Client: The target is a GNAT-family acetyltransferase protein from Marinobacter. Its sequence: MSVATKELCLVPVQPDKAGLLKELFVEMAKTIELRHPVSAKESDIRENFLSGEPGLAWFINFDGEIVGYVTGYTGINSSRAQPILFIDDIYLKESARRRGLGEKVIDELKTIAKGLACRELRWQALKTNVGAQRFYQKIRADKSDAAIDYAISL
The starting binder, a nanobody numbered straight along its chain: QVQLVESGGGLVQPGGSLRLSCAASGFTISDGIVGWYRQAPGKQRELVARFAGLDVARYADSVKGRFTISGDNAKNTVYLQMNSLKPEDTAVYYCNAQVFASPDSYRLDNYWGQGTQVTVSS

Predicted starting complex, target first:
Amino acid sequence: MSVATKELCLVPVQPDKAGLLKELFVEMAKTIELRHPVSAKESDIRENFLSGEPGLAWFINFDGEIVGYVTGYTGINSSRAQPILFIDDIYLKESARRRGLGEKVIDELKTIAKGLACRELRWQALKTNVGAQRFYQKIRADKSDAAIDYAISL
Amino acid sequence: QVQLVESGGGLVQPGGSLRLSCAASGFTISDGIVGWYRQAPGKQRELVARFAGLDVARYADSVKGRFTISGDNAKNTVYLQMNSLKPEDTAVYYCNAQVFASPDSYRLDNYWGQGTQVTVSS
């Protein structure tokens, strides 16, 4: 009996699905026309996302189909001594867009963050991605531009 | 083959408690999405509570604070503890699992148990 649930949920990616997750990384990179190729090896994905640390990964499941993925990690807000859930990627396949699923993904992430004892859900949006920024404003996410991002390659 | 067998339903007075069990076979409950749905006569089947990978549970607003979903990997069984039951909780309760069709597929197959009746009445 195949009664559809019509529910969106985030499914933790198991190690035997590292190849499927990598395919979605490549698909996302093509969609946003990323200038650098996806360099992640399947073994690095398995070790660093699918073993519980440092990263976390979920498939986005809607009605029995994987329609995207989420990656992130837990961090800390030092001044509040409070855990946060930082989202690195949220990707929905083109066929799944404009169906209200983005808001459902954020709602699931709020639930996951609370279950991880996190007090904040945090992410970044590219300055050029006006569509994503409009969506985040619609769902009333707070915007901040108080910091500049620095990095040194090791 | 995937099978889900519910048990623990029955007749209970308002304010009472019941514990439902869903014994799963043919897949490991931590690898799928397992949860409880219910259907009252004349109504659509609705989510009660579910896991994804046993990490975090989601609940319908109508049952938050009263119902608790949990899992036991050793017994491959998912439970629904129902406290402070109300007449509006009367329904057939179904266990549901979404399980990958194969190791390399983006499709999950949807499985349902046969249901267990919960009746809350004076």
Every structure and every verdict on binding here is computed, resting on a score for a modelled interface, and nothing has been measured. Take the mutant N96E/F100L first, two changes in the binder's CDR3 loop. Will it let the binder engage the target more strongly?

Consultant: No, far less strongly, by prediction, so the starting design stays the best design so far. There, the binder's Phe100 packs against the target's Lys17, Phe59 and Ile66, while Asn96 has no steady contact. The model can't place the mutant reliably, so its new contacts can't be read. Leucine is smaller and has no aromatic ring, so it may fill that patch poorly, but N96E came along and the two effects can't be separated.

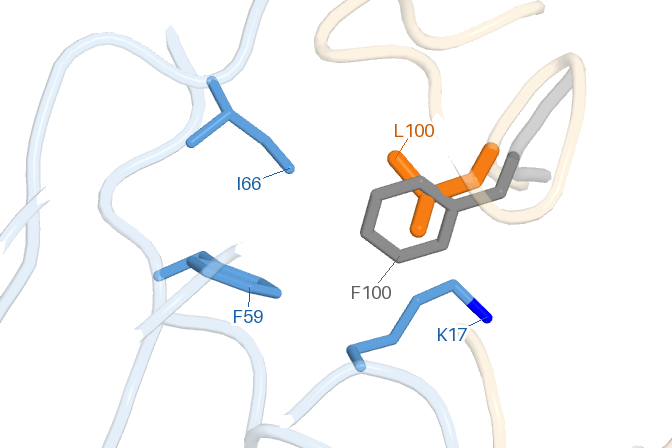
Close-up of F100L, with the old side chain in gray, the new one in orange and the target's Lys17, Phe59 and Ile66 in blue. Each close-up shows one of several predicted models, with close polar atoms joined by dashes; a bond that most other predictions lack is treated as absent in the text.

Client: Back on the starting design, does V56I/L108E, one change in CDR2 and one in CDR3, reduce how well the binder holds onto the target?

Consultant: Yes, the predicted hold is greatly reduced, and the starting design stays in front. Its Val56 packs on the target's Thr111 and Ile112. Its Leu108 packs on Gly64 and Ile66, and also shares a backbone-to-backbone hydrogen bond with Gly64. The mutant has no trustworthy placement to compare. A likely reason is that glutamate puts a negative charge where a greasy side chain had rested on Ile66, though V56I isn't tested apart from it.

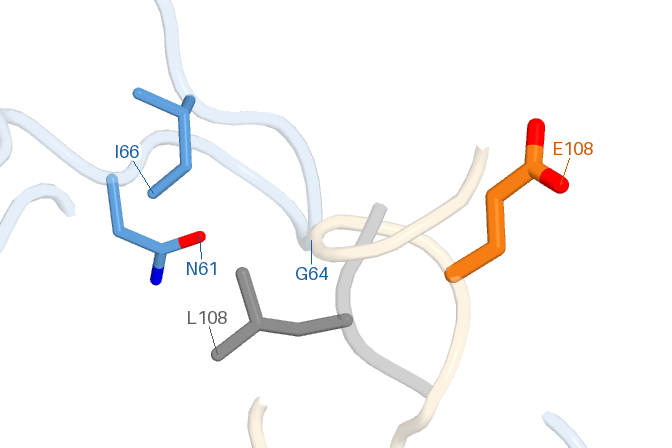
Close-up of L108E, laid onto the earlier design's pose, with the target's Asn61, Gly64 and Ile66.

Client: So if I introduce P103Y/R107A into the starting design, both in CDR3, does binding go down?

Consultant: Yes, it is predicted to drop, though not drastically, and the starting design is kept. Pro103 only grazes the target's Lys17 and Leu20; Tyr103 grazes the same two and Asp16 besides. At 107, arginine and alanine alike just skim Gly64. These contacts hardly change, so they don't explain the result.

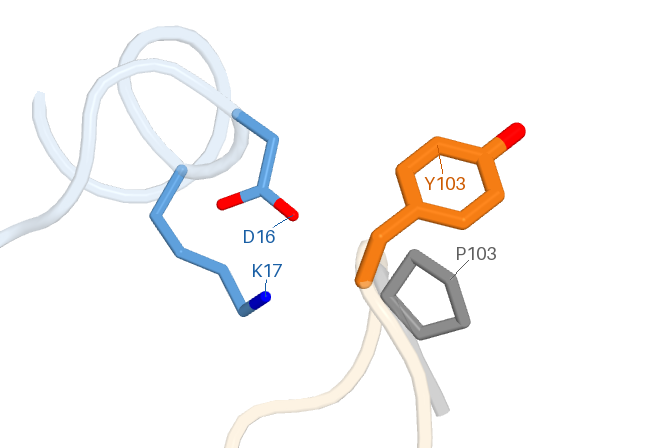
Close-up of P103Y, with the target's Asp16 and Lys17.

Client: Explain how D31S/I33V/L108F changes binding to the target. The first two changes are in CDR1, the third in CDR3, all on the starting design.

Consultant: It erodes binding, by prediction, and the starting design still leads. Ser31 skims the target's Gln14 just as Asp31 did. Val33 still packs on Cys9 and Val11 but gives up Asn61, which Ile33 also reached. Phe108 keeps Leu108's contacts with Gly64 and Ile66 and adds Val11 and Asn61. Elsewhere, the binder's Tyr106 loses its hydrogen bond to the backbone of Leu20, which may outweigh what the larger ring gains. No single change can be blamed.

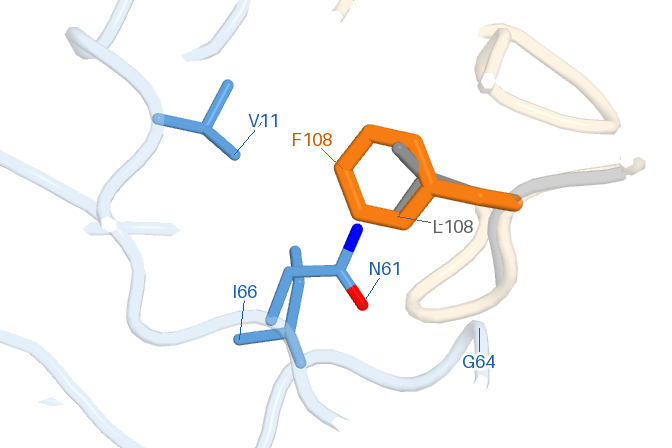
Close-up of L108F, with the target's Val11, Asn61, Gly64 and Ile66.

Client: Thinking about N96G/P103R/L108D for the binder, three CDR3 changes to the starting design. Worth it?

Consultant: Probably not; binding is predicted to fall a long way, and the starting design stays. Asn96 had no steady contact to lose and Pro103 only a light one, whereas Leu108 packs on the target's Gly64 and Ile66. The model finds no dependable placement for the mutant. Aspartate's charge probably suits that greasy spot badly, but the other two changes may contribute.

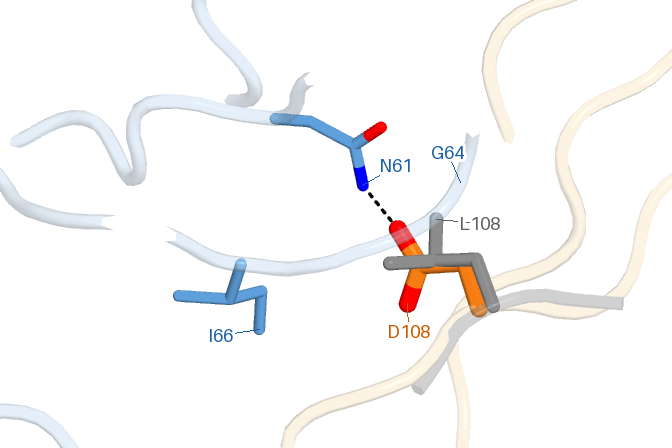
Close-up of L108D, with the target's Asn61, Gly64 and Ile66.

Client: Next is I33V/N96R on the starting design, one change in CDR1 and one in CDR3. Will it let the binder engage the target more strongly?

Consultant: Yes, more strongly, by prediction, and this mutant becomes the best design so far. Arg96 forms a salt bridge with the target's Glu7, where Asn96 had no steady contact. Val33 keeps Cys9 and Val11 but loses Asn61, which Leu108 now packs on. Leu47 lets go of Glu7, and Val56 of Ile112. The new pairing of opposite charges is a plausible source of the gain, but the two changes were made together.

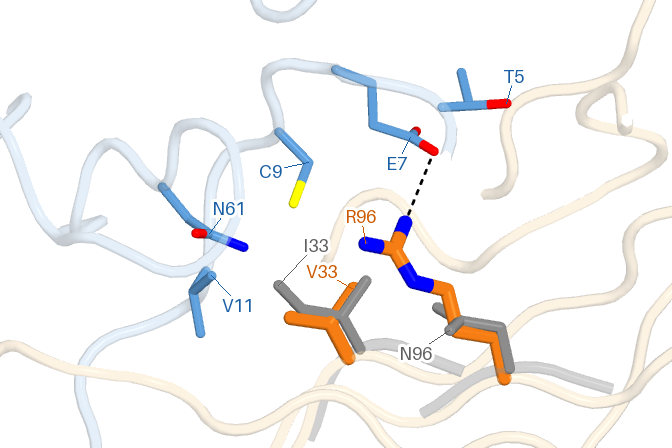
Close-up of I33V and N96R, with the target's Thr5, Glu7, Cys9, Val11 and Asn61.

Client: On that new best, does D31N/R58E/F100K reduce how well the binder holds onto the target? That's one change in each of the three CDR loops.

Consultant: Yes, the hold is predicted to weaken greatly, so the best design so far is unchanged. Its Arg58, in CDR2, forms salt bridges with the target's Asp107 and Glu108 and hydrogen bonds to Thr111 and the backbone of Asp107. Phe100 packs on Lys17, Phe59 and Ile66, while Asp31 only skims Gln14. The mutant can't be placed with confidence. Glutamate at 58 would probably be repelled by those two acids, but F100K also removes an aromatic ring, so the blame can't be divided.

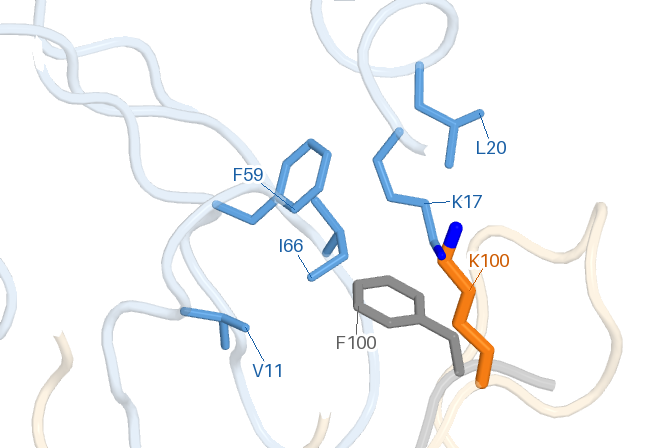
Close-up of F100K, laid onto the earlier design's pose, with the target's Val11, Lys17, Leu20, Phe59 and Ile66.

Client: So if I introduce R96N/L108F, both in CDR3, with the first restoring the starting residue, does binding go down?

Consultant: Yes, it is predicted to drop, and the best design so far keeps Arg96 and Leu108. Asn96 merely grazes the target's Thr5, so the salt bridge with Glu7 is gone, and Tyr37 stops packing on Glu7 too. Phe108 holds Leu108's contacts with Asn61, Gly64 and Ile66 and adds Glu65. Losing the charge pair is the likelier cost, though the mutant doesn't isolate it.

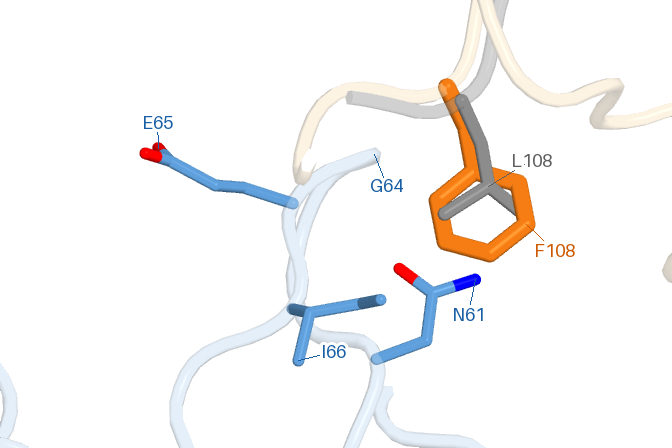
Close-up of L108F, with the target's Asn61, Gly64, Glu65 and Ile66.

Client: Explain how D31E/R96L/R107L changes binding to the target. The first change is in CDR1, the others in CDR3, again on the best design so far.

Consultant: It erodes binding, by prediction, and nothing is carried forward. Glu31 skims the target's Gln14 as Asp31 did. Leu96 only brushes Thr5, and having no charge it can't replace the salt bridge with Glu7, a probable part of the loss. Leu107 packs on Glu65, where Arg107 had just touched Gly64. Tyr37 also loses its hydrogen bond to Glu7, while Asn110 gains one to the backbone of Val3.

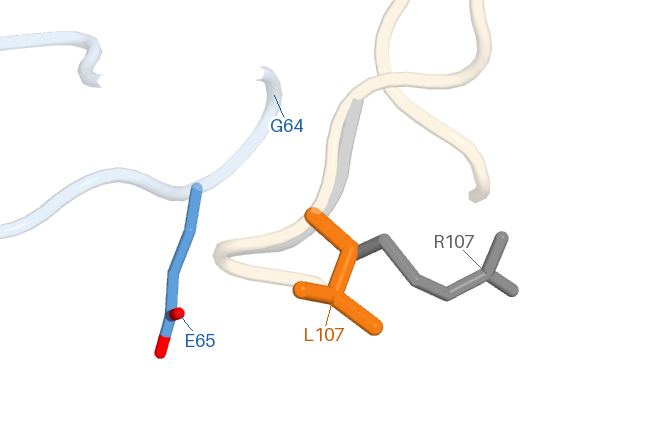
Close-up of R107L, with the target's Gly64 and Glu65.

Client: Thinking about S30R/F100Y/L108F for the binder, one change in CDR1 and two in CDR3. Worth it?

Consultant: Probably, yes. A gain in binding is predicted, and this mutant becomes the best design so far. Arg30 skims the target's Gln14 much as Ser30 did. Tyr100 still packs on Lys17 and Phe59 but gives up Ile66. Phe108 packs on Val11 as well as Asn61, Gly64 and Ile66. Elsewhere, Ala52 now packs on Val11, Val56 on Ile112, and Pro103's backbone hydrogen-bonds to Lys17. The bigger greasy ring at 108 may help, but L108F was also in two mutants that fell short, so its value seems to depend on its companions.

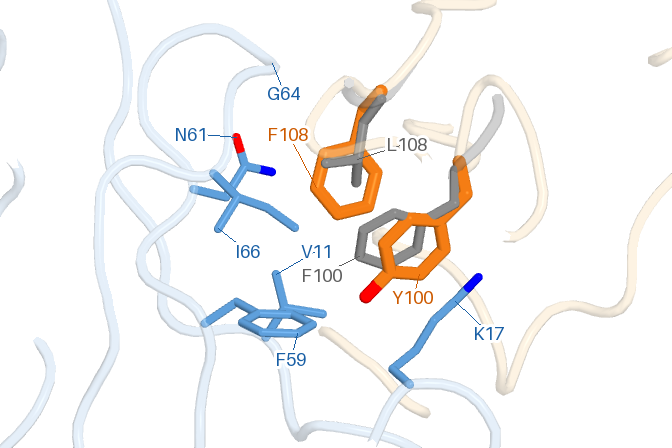
Close-up of L108F and F100Y, with the target's Val11, Lys17, Phe59, Asn61, Gly64 and Ile66.

Client: On this latest best design, will A52N/F108L let the binder engage the target more strongly? That's a CDR2 change plus a return to leucine in CDR3.

Consultant: No, less strongly, by prediction, so Ala52 and Phe108 stay. Asn52 swaps packing on the target's Val11 for a hydrogen bond to Glu108. Leu108 keeps Gly64 and Ile66 but loses Val11 and Asn61, as might be expected of a smaller side chain. Arg50 also loses its hydrogen bond to the backbone of Leu8. Which change costs more is unclear.

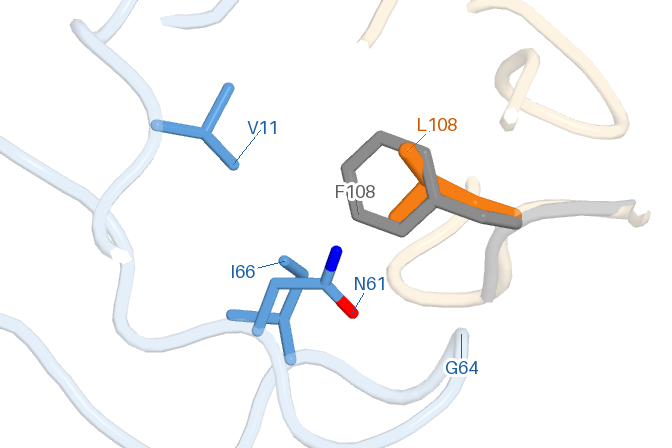
Close-up of F108L, with the target's Val11, Asn61, Gly64 and Ile66.

Client: Does R96L/D104Y/F108L, all in CDR3, reduce how well the binder holds onto the target?

Consultant: Yes, the hold is predicted to be much reduced, and the best design so far stands. Leu96 gives up the salt bridge with the target's Glu7, and Leu108 again lets go of Val11 and Asn61. Tyr104 touches Leu20 as lightly as Asp104 did. Arg50 picks up a salt bridge with Glu7, which evidently doesn't rescue the prediction. Losing charge pairing and greasy contact together may explain the size of the fall.

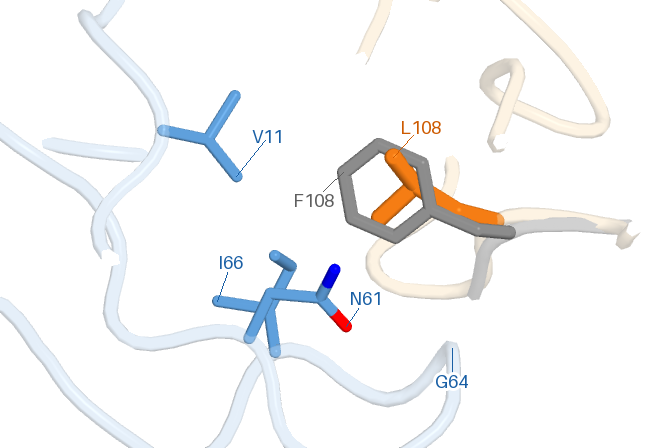
Close-up of F108L, with the target's Val11, Asn61, Gly64 and Ile66.

Client: So if I introduce V33T/Y100N/F108Y, one change in CDR1 and two in CDR3, does binding go down?

Consultant: Yes, it is predicted to drop sharply, and the best design so far is kept. In it, Val33 packs on the target's Cys9 and Val11, Tyr100 on Lys17 and Phe59, and Phe108 on Val11, Asn61, Gly64 and Ile66. The mutant has no reliable placement. All three replacements are more polar than what they replace, which probably suits these packed spots less well, but their shares can't be told apart.

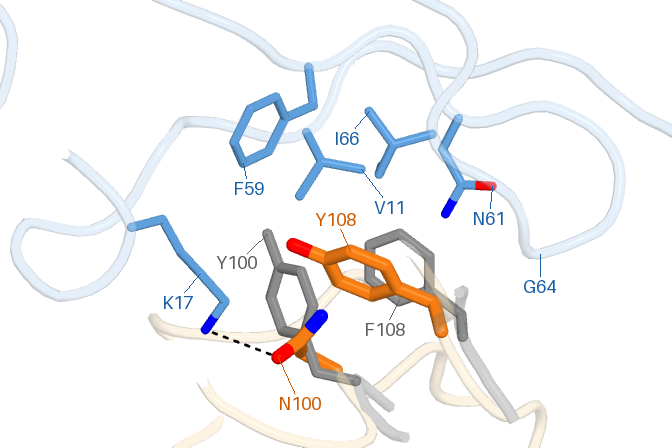
Close-up of F108Y and Y100N, with the target's Val11, Lys17, Phe59, Asn61, Gly64 and Ile66.

Client: Explain how R96N/Y100F changes binding to the target. Both changes restore starting residues in CDR3.

Consultant: It erodes binding badly, by prediction, so Arg96 and Tyr100 remain. Asn96 only grazes the target's Thr5, and the salt bridge with Glu7 is lost. Phe100 keeps Lys17 and Phe59 and even regains Ile66, so packing at that position doesn't account for the fall. Tyr37 loses its hydrogen bond to Glu7, and Ala52 its packing on Val11. The missing charge pair is the more likely culprit, though not a proven one.

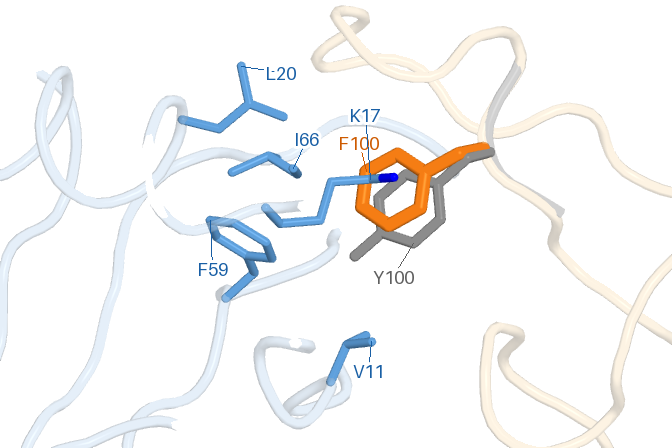
Close-up of Y100F, with the target's Val11, Lys17, Leu20, Phe59 and Ile66.

Client: Thinking about Q98L/S102Y/Y106R for the binder, three more CDR3 changes on the best design so far. Worth it?

Consultant: Probably not; binding is predicted to fall heavily, and the best design so far holds. Leu98 packs on the target's Asn61 in place of Gln98's hydrogen bond to it. Tyr102 loses Ser102's faint touch on Lys17. Arg106 forms a salt bridge with Glu23 and still packs on Leu20, but loses the packing on Leu24 and Ile66 and the hydrogen bond to Leu20's backbone. It also sits near Lys93, and those like charges should repel. Still, three changes share the result.

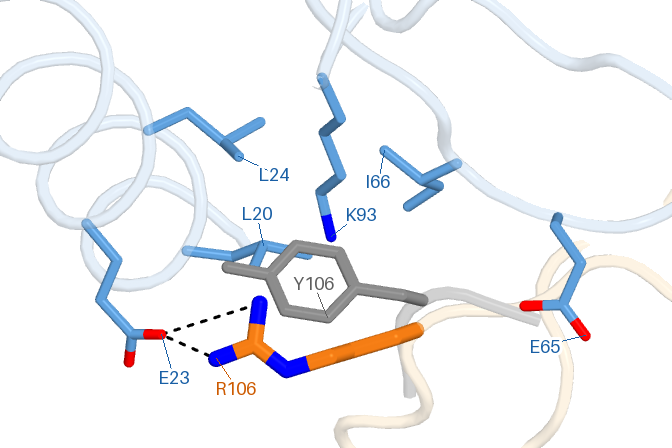
Close-up of Y106R, with the target's Leu20, Glu23, Leu24, Glu65, Ile66 and Lys93.

Client: Which design is best overall, then?

Consultant: The S30R/F100Y/L108F mutant, which also carries I33V/N96R from before. It is predicted to bind better than the starting design, with moderate confidence in its modelled interface. Its sequence: QVQLVESGGGLVQPGGSLRLSCAASGFTIRDGVVGWYRQAPGKQRELVARFAGLDVARYADSVKGRFTISGDNAKNTVYLQMNSLKPEDTAVYYCRAQVYASPDSYRFDNYWGQGTQVTVSS

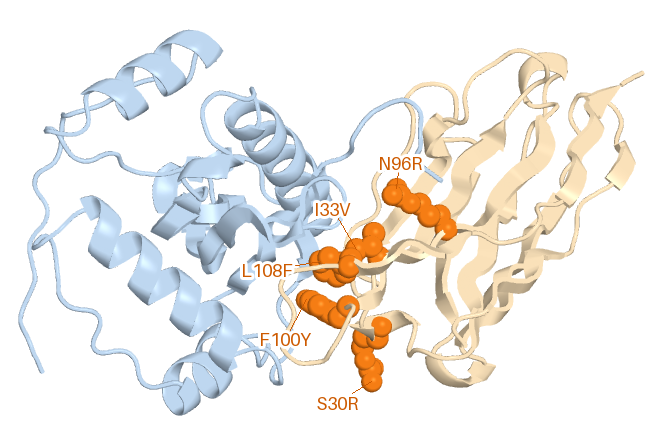
The whole final complex, with the target in pale blue, the binder in pale orange and the side chains that differ from the start as orange spheres.

Client: What does this target want from a binder?

Consultant: The predictions favor a greasy centre with charges matched around it. At 108, they favor a large nonpolar side chain against the target's Val11, Asn61, Gly64 and Ile66. Phenylalanine is in the best design, but it did worse in other company; mutants with acids or tyrosine there fell far. At 100, an aromatic ring suits Lys17 and Phe59, with tyrosine against phenylalanine unsettled. At 33, a nonpolar side chain such as valine fits Cys9 and Val11.

Around that centre, arginine at 96 answers Glu7, and every mutant that removed it was predicted to do worse, always alongside other changes. Arginine at 58 faces Glu108, and arginine at 50 pairs with it too, so avoid negative charge there. Keep Tyr106, which combines packing on Leu20, Leu24 and Ile66 with a hydrogen bond to Glu23, and Gln98, which hydrogen-bonds to Asn61; both were changed only once, in the same mutant. Small Ala52 packs on Val11, and its one replacement, asparagine, came with a predicted loss. S30R is the least explained change, since its contact barely differs.